The target is ribosomal RNA large subunit methyltransferase E, a bacterial enzyme that methylates 23S rRNA. Its site is a group of helices and adjoining loops, where hydrophobic side chains lie among arginines and glutamates.

Target sequence: MARRRPDARRSRSRRCGGRPGRAVKRRTLHDQYFRRAKREGYLARSAYKLLEIQEKKRLIRPGDRVLDLGCAPGSWLQVAAELVGPRGAVVGVDLTPVRPGLAPTVTAIEADAFALSPADLPGGSPFDVLLSDMAPATAGDLSDHYRSMDLCHRVLDLAGDVLRPGGNLAMKALEGAAYRELLGRAGGLFRDCRGYRPRATRDASTEIYVVGRGFRVGG

The starting design is a helical minibinder of 88 residues: DDDDDEMEAGLAFARAQILLGAFAQENPELRELTEKARAAADPADQVRFAKLIFEQVEKLIESEDDEENREILADIKENLEEFIEKLQ

The predicted pose of the binder on its target:
């Protein structure tokens, strides 16, 4: 049974050496836009993850105080600032500095979330919303999942210290064997708690977000 | 009701700002307007800057040759219109 032969023209990446003048122009322009689109696509994809969560779950309200753990370079800080508006506040925490040009309602501090004391947070507690986009540096093995679980459990510990009763949470997790236990813990802390995988998440990623609404008193 | 309108306006403005990113990097007037809109504390100022951004986006659409870019610019316009409408 003969099938269509593979067509070399289907591999467009191999045609960059075509006509000298036009091929050089297209390749150079494409390379610049490709690099910029990849970088802007990552920042936009990160921002769209939070926007999708907000559309579905309505976690952030105008006037809210939002804490963002693992905030650098600042995509979620930017989105949160737009959602809370000029009367709200956004506090960011990361080991890495955030990019410049964020709204005046944003205060970012350079700190380690594992060592963070609530007293270190500008403007104090409580917060209406707790966000975490923290992930371990990728090692490409099972340790990534377990380090993600350590980060997530720390975020839940902090929620007890900084999140107001009735407050909301969204945190990144890398799915794996211990994820169900994490989701069970979070389910005990929030009136509604579910895993959510935004459409903006890359197909190969184990990334999922634990989204909690209605932080329980005494829970 | 008013709380839902304000929340939807905030979401629309956030979408517009994210989509503007690449265009604002290549257009200093647009960059300045988006920075002013982001920094504005008064809703009336936010609406004023959003209208100016809308005008700049219309100019970009008129000169844009790439169909995909024109569609993105149109999406920006729609979100800015929603923001302006919800806050007026």

All structures and outcomes described here come from computation, not from binding experiments. Each round is compared with the reference, the best design up to that point, and every mutation is in the binder.

At the start, the binder's first helix makes most of the contacts. Its Asp3, Asp4 and Arg15 form salt bridges with target Arg61, Arg58 and Glu55, respectively, while Met7, Leu11, Phe13, Ala14 and Ile18 rest against the site. From the second helix, Arg38 pairs with target Glu82.

Round 1 combines M7Y and A39Q, and predicted binding is improved. Met7 lies against target Arg58 and Arg61, whereas Tyr7 meets Arg58 and Pro62 and adds a hydrogen bond to Gln54. In the second helix, Ala39 only grazes target Pro104, but the longer Gln39 hydrogen-bonds to the backbone of Leu102. Either new bond may help offset the loss of binder Arg38's salt bridge. Both mutations enter the reference.

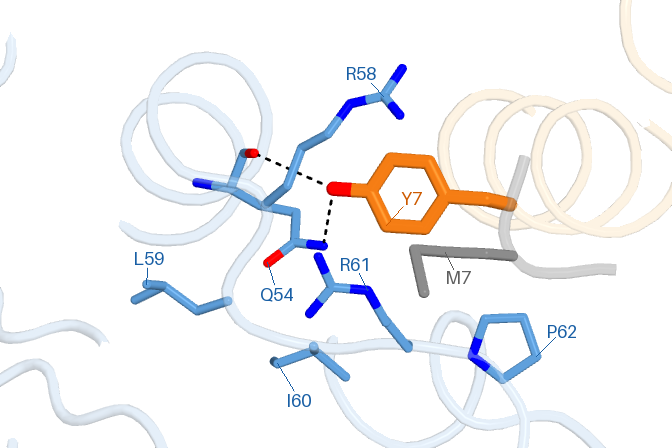
M7Y is shown with the old side chain in gray, the new one in orange, and target residues including Gln54, Arg58, Arg61 and Pro62 in blue. Dashes in these pictures mark polar contacts in a single prediction; the text counts only contacts that most of the models share.

In round 2, I18F is predicted to improve binding and is kept. Ile18 touches target Ala47, Gln78 and Val79. With a shift in pose, Phe18 settles among Tyr33, Arg36, Ala44, Ala47, Tyr48 and Leu51 and makes a backbone hydrogen bond with Arg36. The aromatic ring probably fills this largely hydrophobic patch more completely. Binder Asp75 also reaches target Leu29, although Tyr7 loses its bond to the target Gln54 side chain.

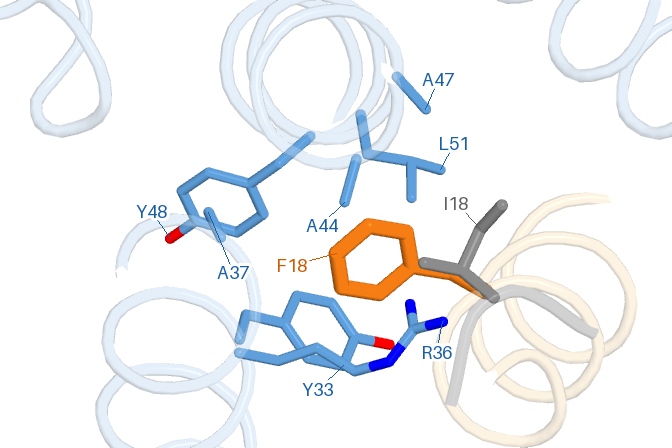
I18F is shown among target Tyr33, Arg36, Ala44, Ala47, Tyr48 and Leu51, with the old binder laid onto the new pose.

Round 3 tests A14L, which is predicted to be severely damaging. Ala14 sits against target Leu83 in the middle of the first helix's contact face, and the leucine variant cannot be placed reliably on the target. A plausible inference is that the helix approaches too closely here to admit a larger side chain. Ala14 stays.

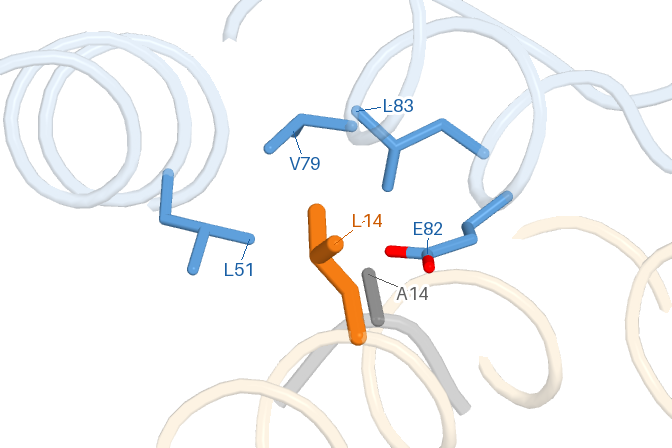
A14L is overlaid on the earlier pose, beside target Leu51, Val79, Glu82 and Leu83.

With E8D and F13Q in round 4, predicted binding is sharply reduced. In the reference, Glu8 forms a salt bridge with target Arg58, and Phe13 leans on Glu82. The variant has no dependable modelled arrangement. Aspartate's shorter reach or the loss of the ring's broad surface could be responsible, and neither mutation is kept.

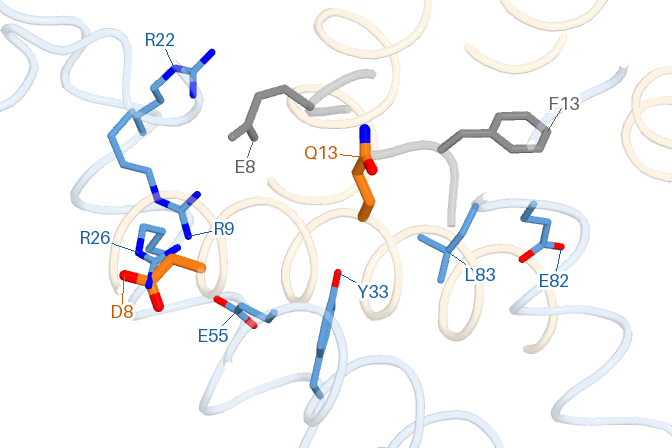
E8D and F13Q are overlaid on the earlier pose, with target residues including Glu55, Glu82 and Leu83.

Round 5 introduces Y7W, A22L and E68Q, which together are predicted to impair binding greatly. Trp7 touches target Gln54, Arg58 and Arg61 but lacks tyrosine's hydrogen bond to the Gln54 backbone. Leu22, like alanine, only brushes target Arg36 and Glu40. In the fourth helix, neutral Gln68 gives up the salt bridges that Glu68 makes with target Arg35 and Arg39. The pose also shifts. The lost polar contacts are likely causes, though their shares cannot be separated, and the reference stands.

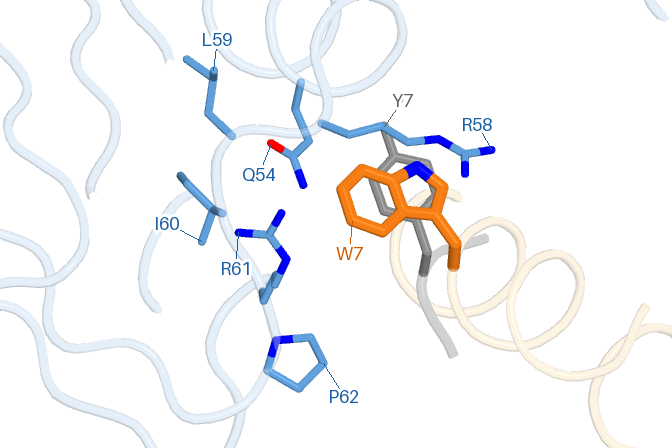
Y7W is shown with target Gln54, Arg58, Arg61 and Pro62.

In round 6, Y7F, A14M and D42N are predicted to be highly damaging, and they are discarded. No reliable pose emerges. Phenylalanine lacks the hydroxyl that lets Tyr7 bond to the target Gln54 backbone, and methionine adds bulk where Ala14 meets target Leu83. The binder's loop residue Asp42 has only marginal contact with target Pro86. Crowding at position 14 would agree with round 3, but it is not isolated here.

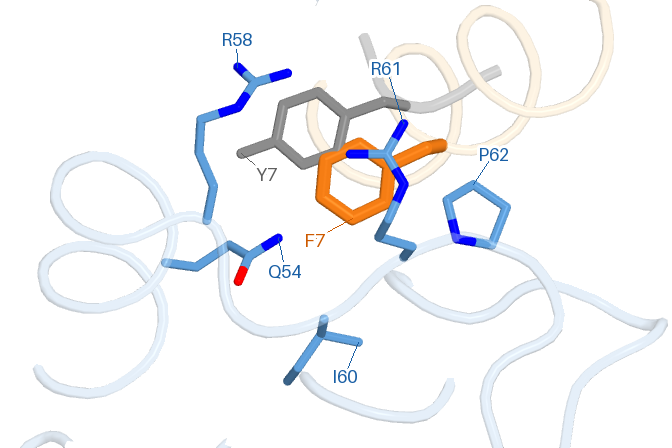
Y7F is overlaid on the earlier pose, near target Gln54, Arg58, Arg61 and Pro62.

Round 7 pairs D4E with G10R, and predicted binding is greatly improved. Asp4 forms a salt bridge with target Arg58, while the longer Glu4 reaches both Arg58 and Arg61. Gly10 scarcely meets target Glu82 and Leu83, whereas Arg10 lies across Pro62, Leu83 and Gly85. Replacing glycine may both fill a gap and steady the helix. Binder Glu6 also gains a salt bridge with target Arg87, and the Tyr7 hydrogen bond returns from the backbone of target Gln54 to its side chain. The gain belongs to the pair, and both are carried forward.

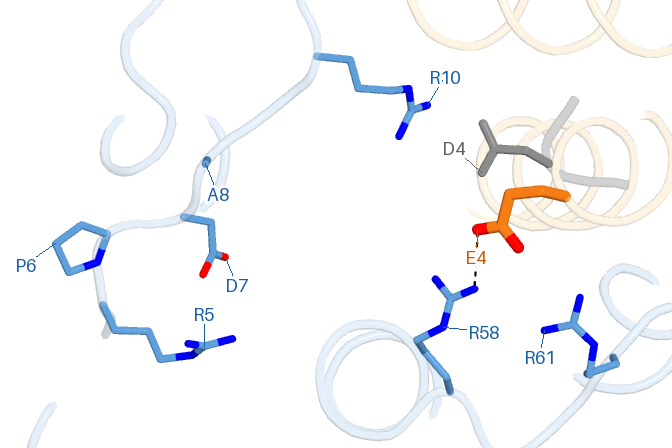
D4E is shown with target residues including Arg58 and Arg61.

F18D and Q39M, in round 8, are predicted to impair binding severely. Asp18 gains a salt bridge with target Arg36, but of the ring's hydrophobic partners it retains only Leu51. Met39 rests on target Pro104 and loses glutamine's hydrogen bonds to the Gly101 and Leu102 backbone. The new charge pair apparently cannot repay these combined losses, so Phe18 and Gln39 remain.

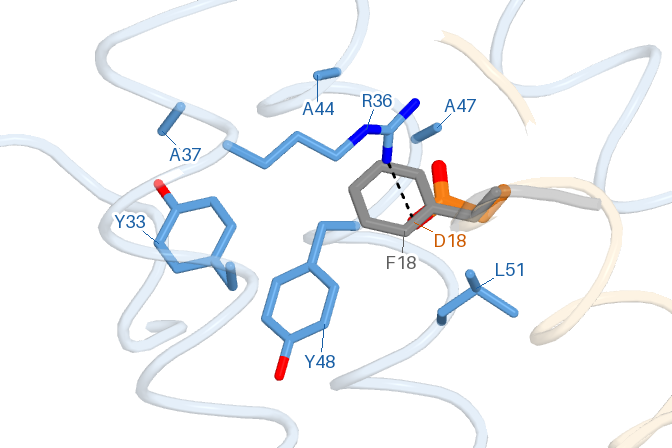
F18D is shown among target Tyr33, Arg36, Ala44, Ala47, Tyr48 and Leu51.

Round 9 brings Q17M, D42T and P43V, a set predicted to be advantageous. Met17 lies against target Glu82 as glutamine does. Thr42 skims target Pro86, where Asp42 has no stable contact, and Val43 takes over proline's contact with Pro86 from the third helix. Binder Arg10 gains a hydrogen bond to the target Glu82 backbone. These small differences do not clearly explain the gain. All three mutations join the reference.

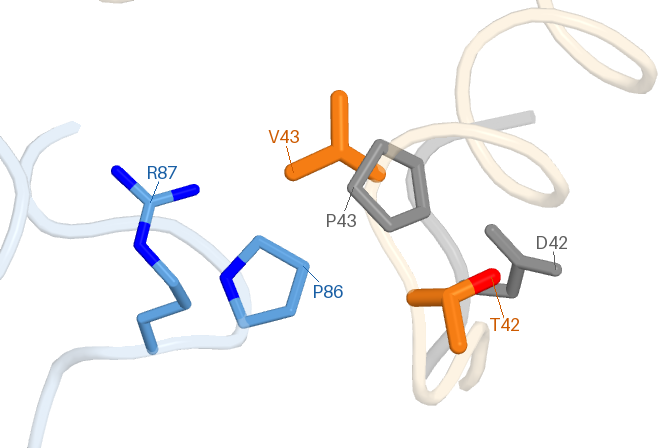
P43V and D42T are shown beside target Pro86 and Arg87.

In round 10, Y7W and R38D leave predicted binding greatly reduced. The pose changes, and position 7 moves from target Gln54, Arg58, Arg61 and Pro62 to Ala81, Gly85 and Pro86. Asp38 pairs with target Arg99, replacing arginine's contacts with Gln78 and Ala103. Binder Glu8, Gln39 and Glu71 all lose polar contacts. The larger ring, the charge reversal or both may displace the binder, and neither is adopted.

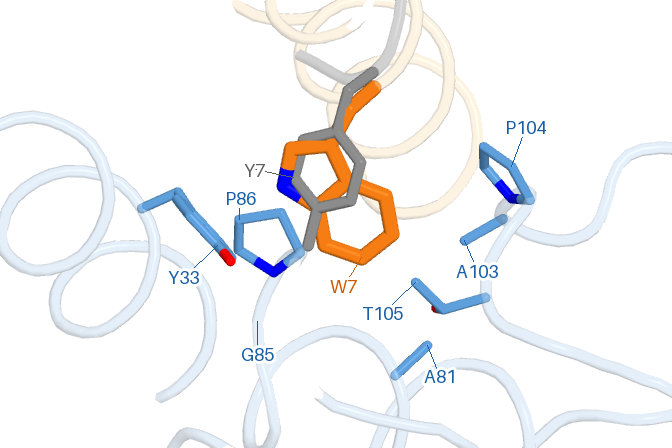
Y7W is shown near target Ala81, Gly85 and Pro86, with the old binder laid onto the new pose.

Round 11 tests R10Y, R15K and A22L, and predicted binding is essentially unchanged. Tyr10 preserves arginine's contacts with target Pro62, Leu83 and Gly85 and adds Pro86, but drops the bond to the Glu82 backbone. Lys15 keeps the salt bridge with target Glu55 without arginine's close approach to the like-charged Arg26. Leu22 now rests on target Arg36 and Glu40, with a backbone hydrogen bond to Arg36. These exchanges bring no net benefit, and the reference is retained.

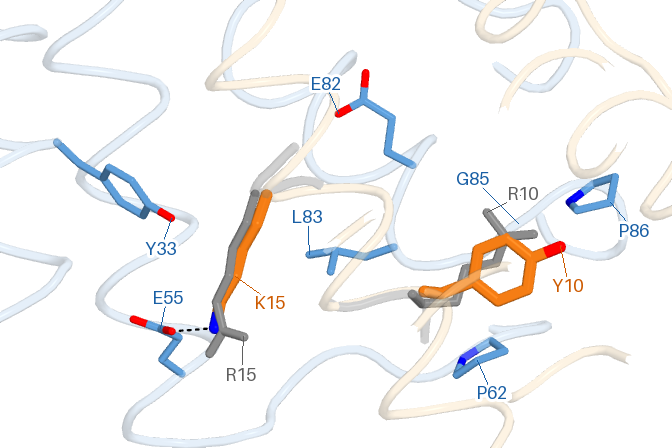
R10Y and R15K are shown with target Glu55, Pro62, Leu83, Gly85 and Pro86.

V43Q, alone in round 12, is predicted to be tolerated, with no clear gain or loss. Glutamine makes only glancing contact with target Pro86, which suggests that valine's closer fit contributes little. The reference keeps Val43.

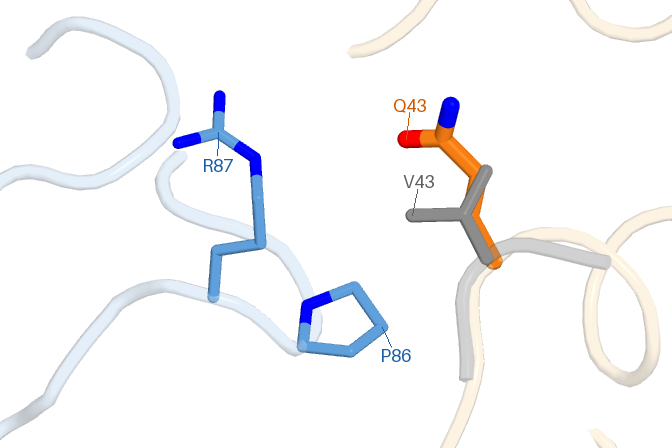
V43Q is shown beside target Pro86 and Arg87.

Round 13 combines V43G and E71K, and predicted binding stays about the same. Gly43 largely relinquishes target Pro86, and Lys71 in the fourth helix loses glutamate's hydrogen bond to target Gln32. Binder Glu4 picks up an evidently variable salt bridge with target Arg61, while Arg10 loses its backbone partner, target Glu82. Both mutated positions appear peripheral, and the reference is unaltered.

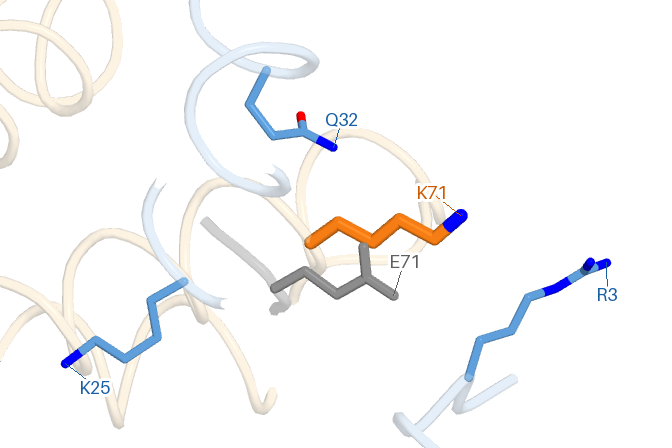
E71K is shown with target Arg3, Lys25 and Gln32.

In round 14, R10Y and A40S are predicted to be roughly neutral. Tyr10 again trades the bond to the target Glu82 backbone for contact with Pro86. In the binder's loop, Ala40 grazes target Pro86 and Ser40 grazes Pro104, so neither engages much. The mutations are not carried forward.

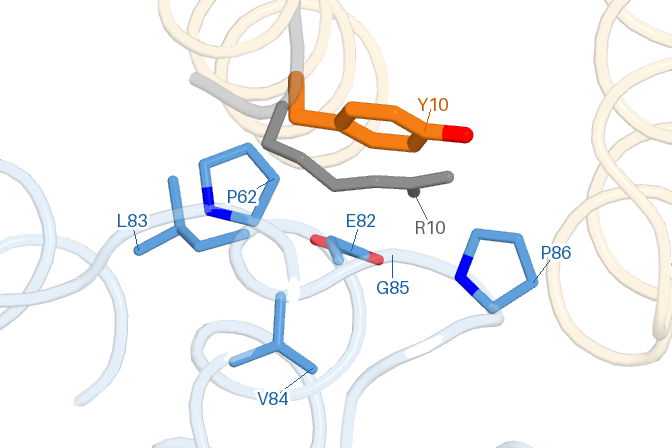
R10Y is shown with target Pro62, Glu82, Leu83, Gly85 and Pro86.

Round 15 joins R10Y with Q46E, leaving predicted binding effectively unchanged and the reference in place. Glu46, in the third helix, sits more fully against target Pro86 than glutamine does, and Tyr10 repeats its earlier contacts. Tyrosine's acceptance in three combinations suggests that covering this surface matters more than a positive charge at position 10.

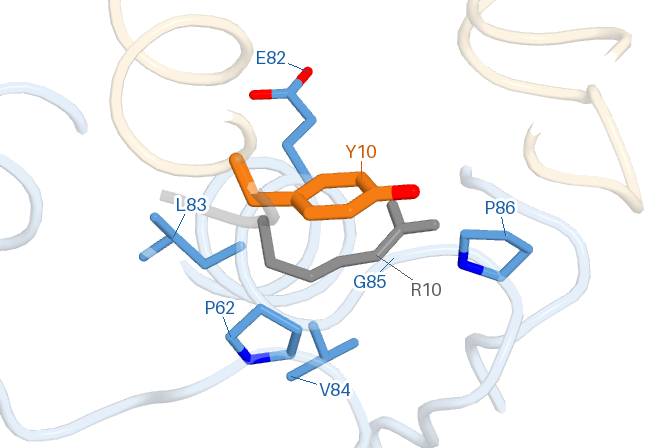
R10Y is shown against target Pro62 and the stretch from Glu82 to Pro86.

The best design overall is the one from round 9, with predicted binding greatly improved over the start. It carries D4E, M7Y, G10R, Q17M, I18F, A39Q, D42T and P43V.

Its sequence: DDDEDEYEARLAFARAMFLLGAFAQENPELRELTEKARQAATVADQVRFAKLIFEQVEKLIESEDDEENREILADIKENLEEFIEKLQ

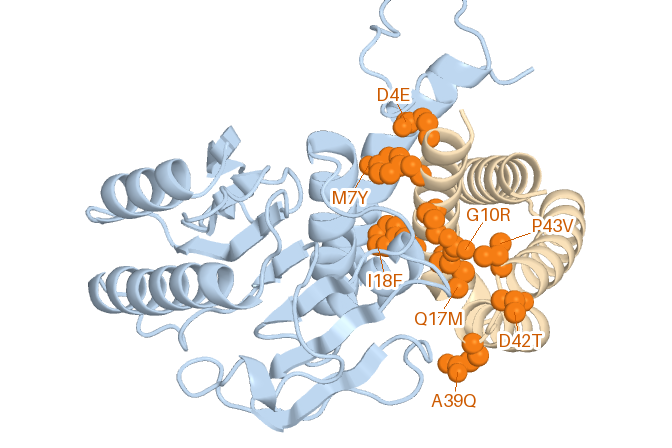
The whole final complex is shown with the target in pale blue, the binder in pale orange, and side chains that differ from the start as orange spheres.

The predictions favor a binder whose first helix carries the interface. The clearest preferences, each from a single mutation, are aromatic Phe18 in the patch around target Tyr33, Tyr48 and Leu51, and small Ala14 against target Leu83. Combined mutations support Tyr7 bonding to target Gln54, a large side chain such as arginine or tyrosine at position 10, and Gln39 bonding to the target Leu102 backbone. They also point to glutamates at positions 4 and 8 facing target Arg58. Binder positions 40, 43, 46 and 71 appear permissive. The changes to avoid are bulk at position 14 and, less certainly because they are tested only in combination, replacing Tyr7 with another aromatic residue, putting aspartate at 8, 18 or 38, removing the Phe13 ring, or neutralizing Glu68.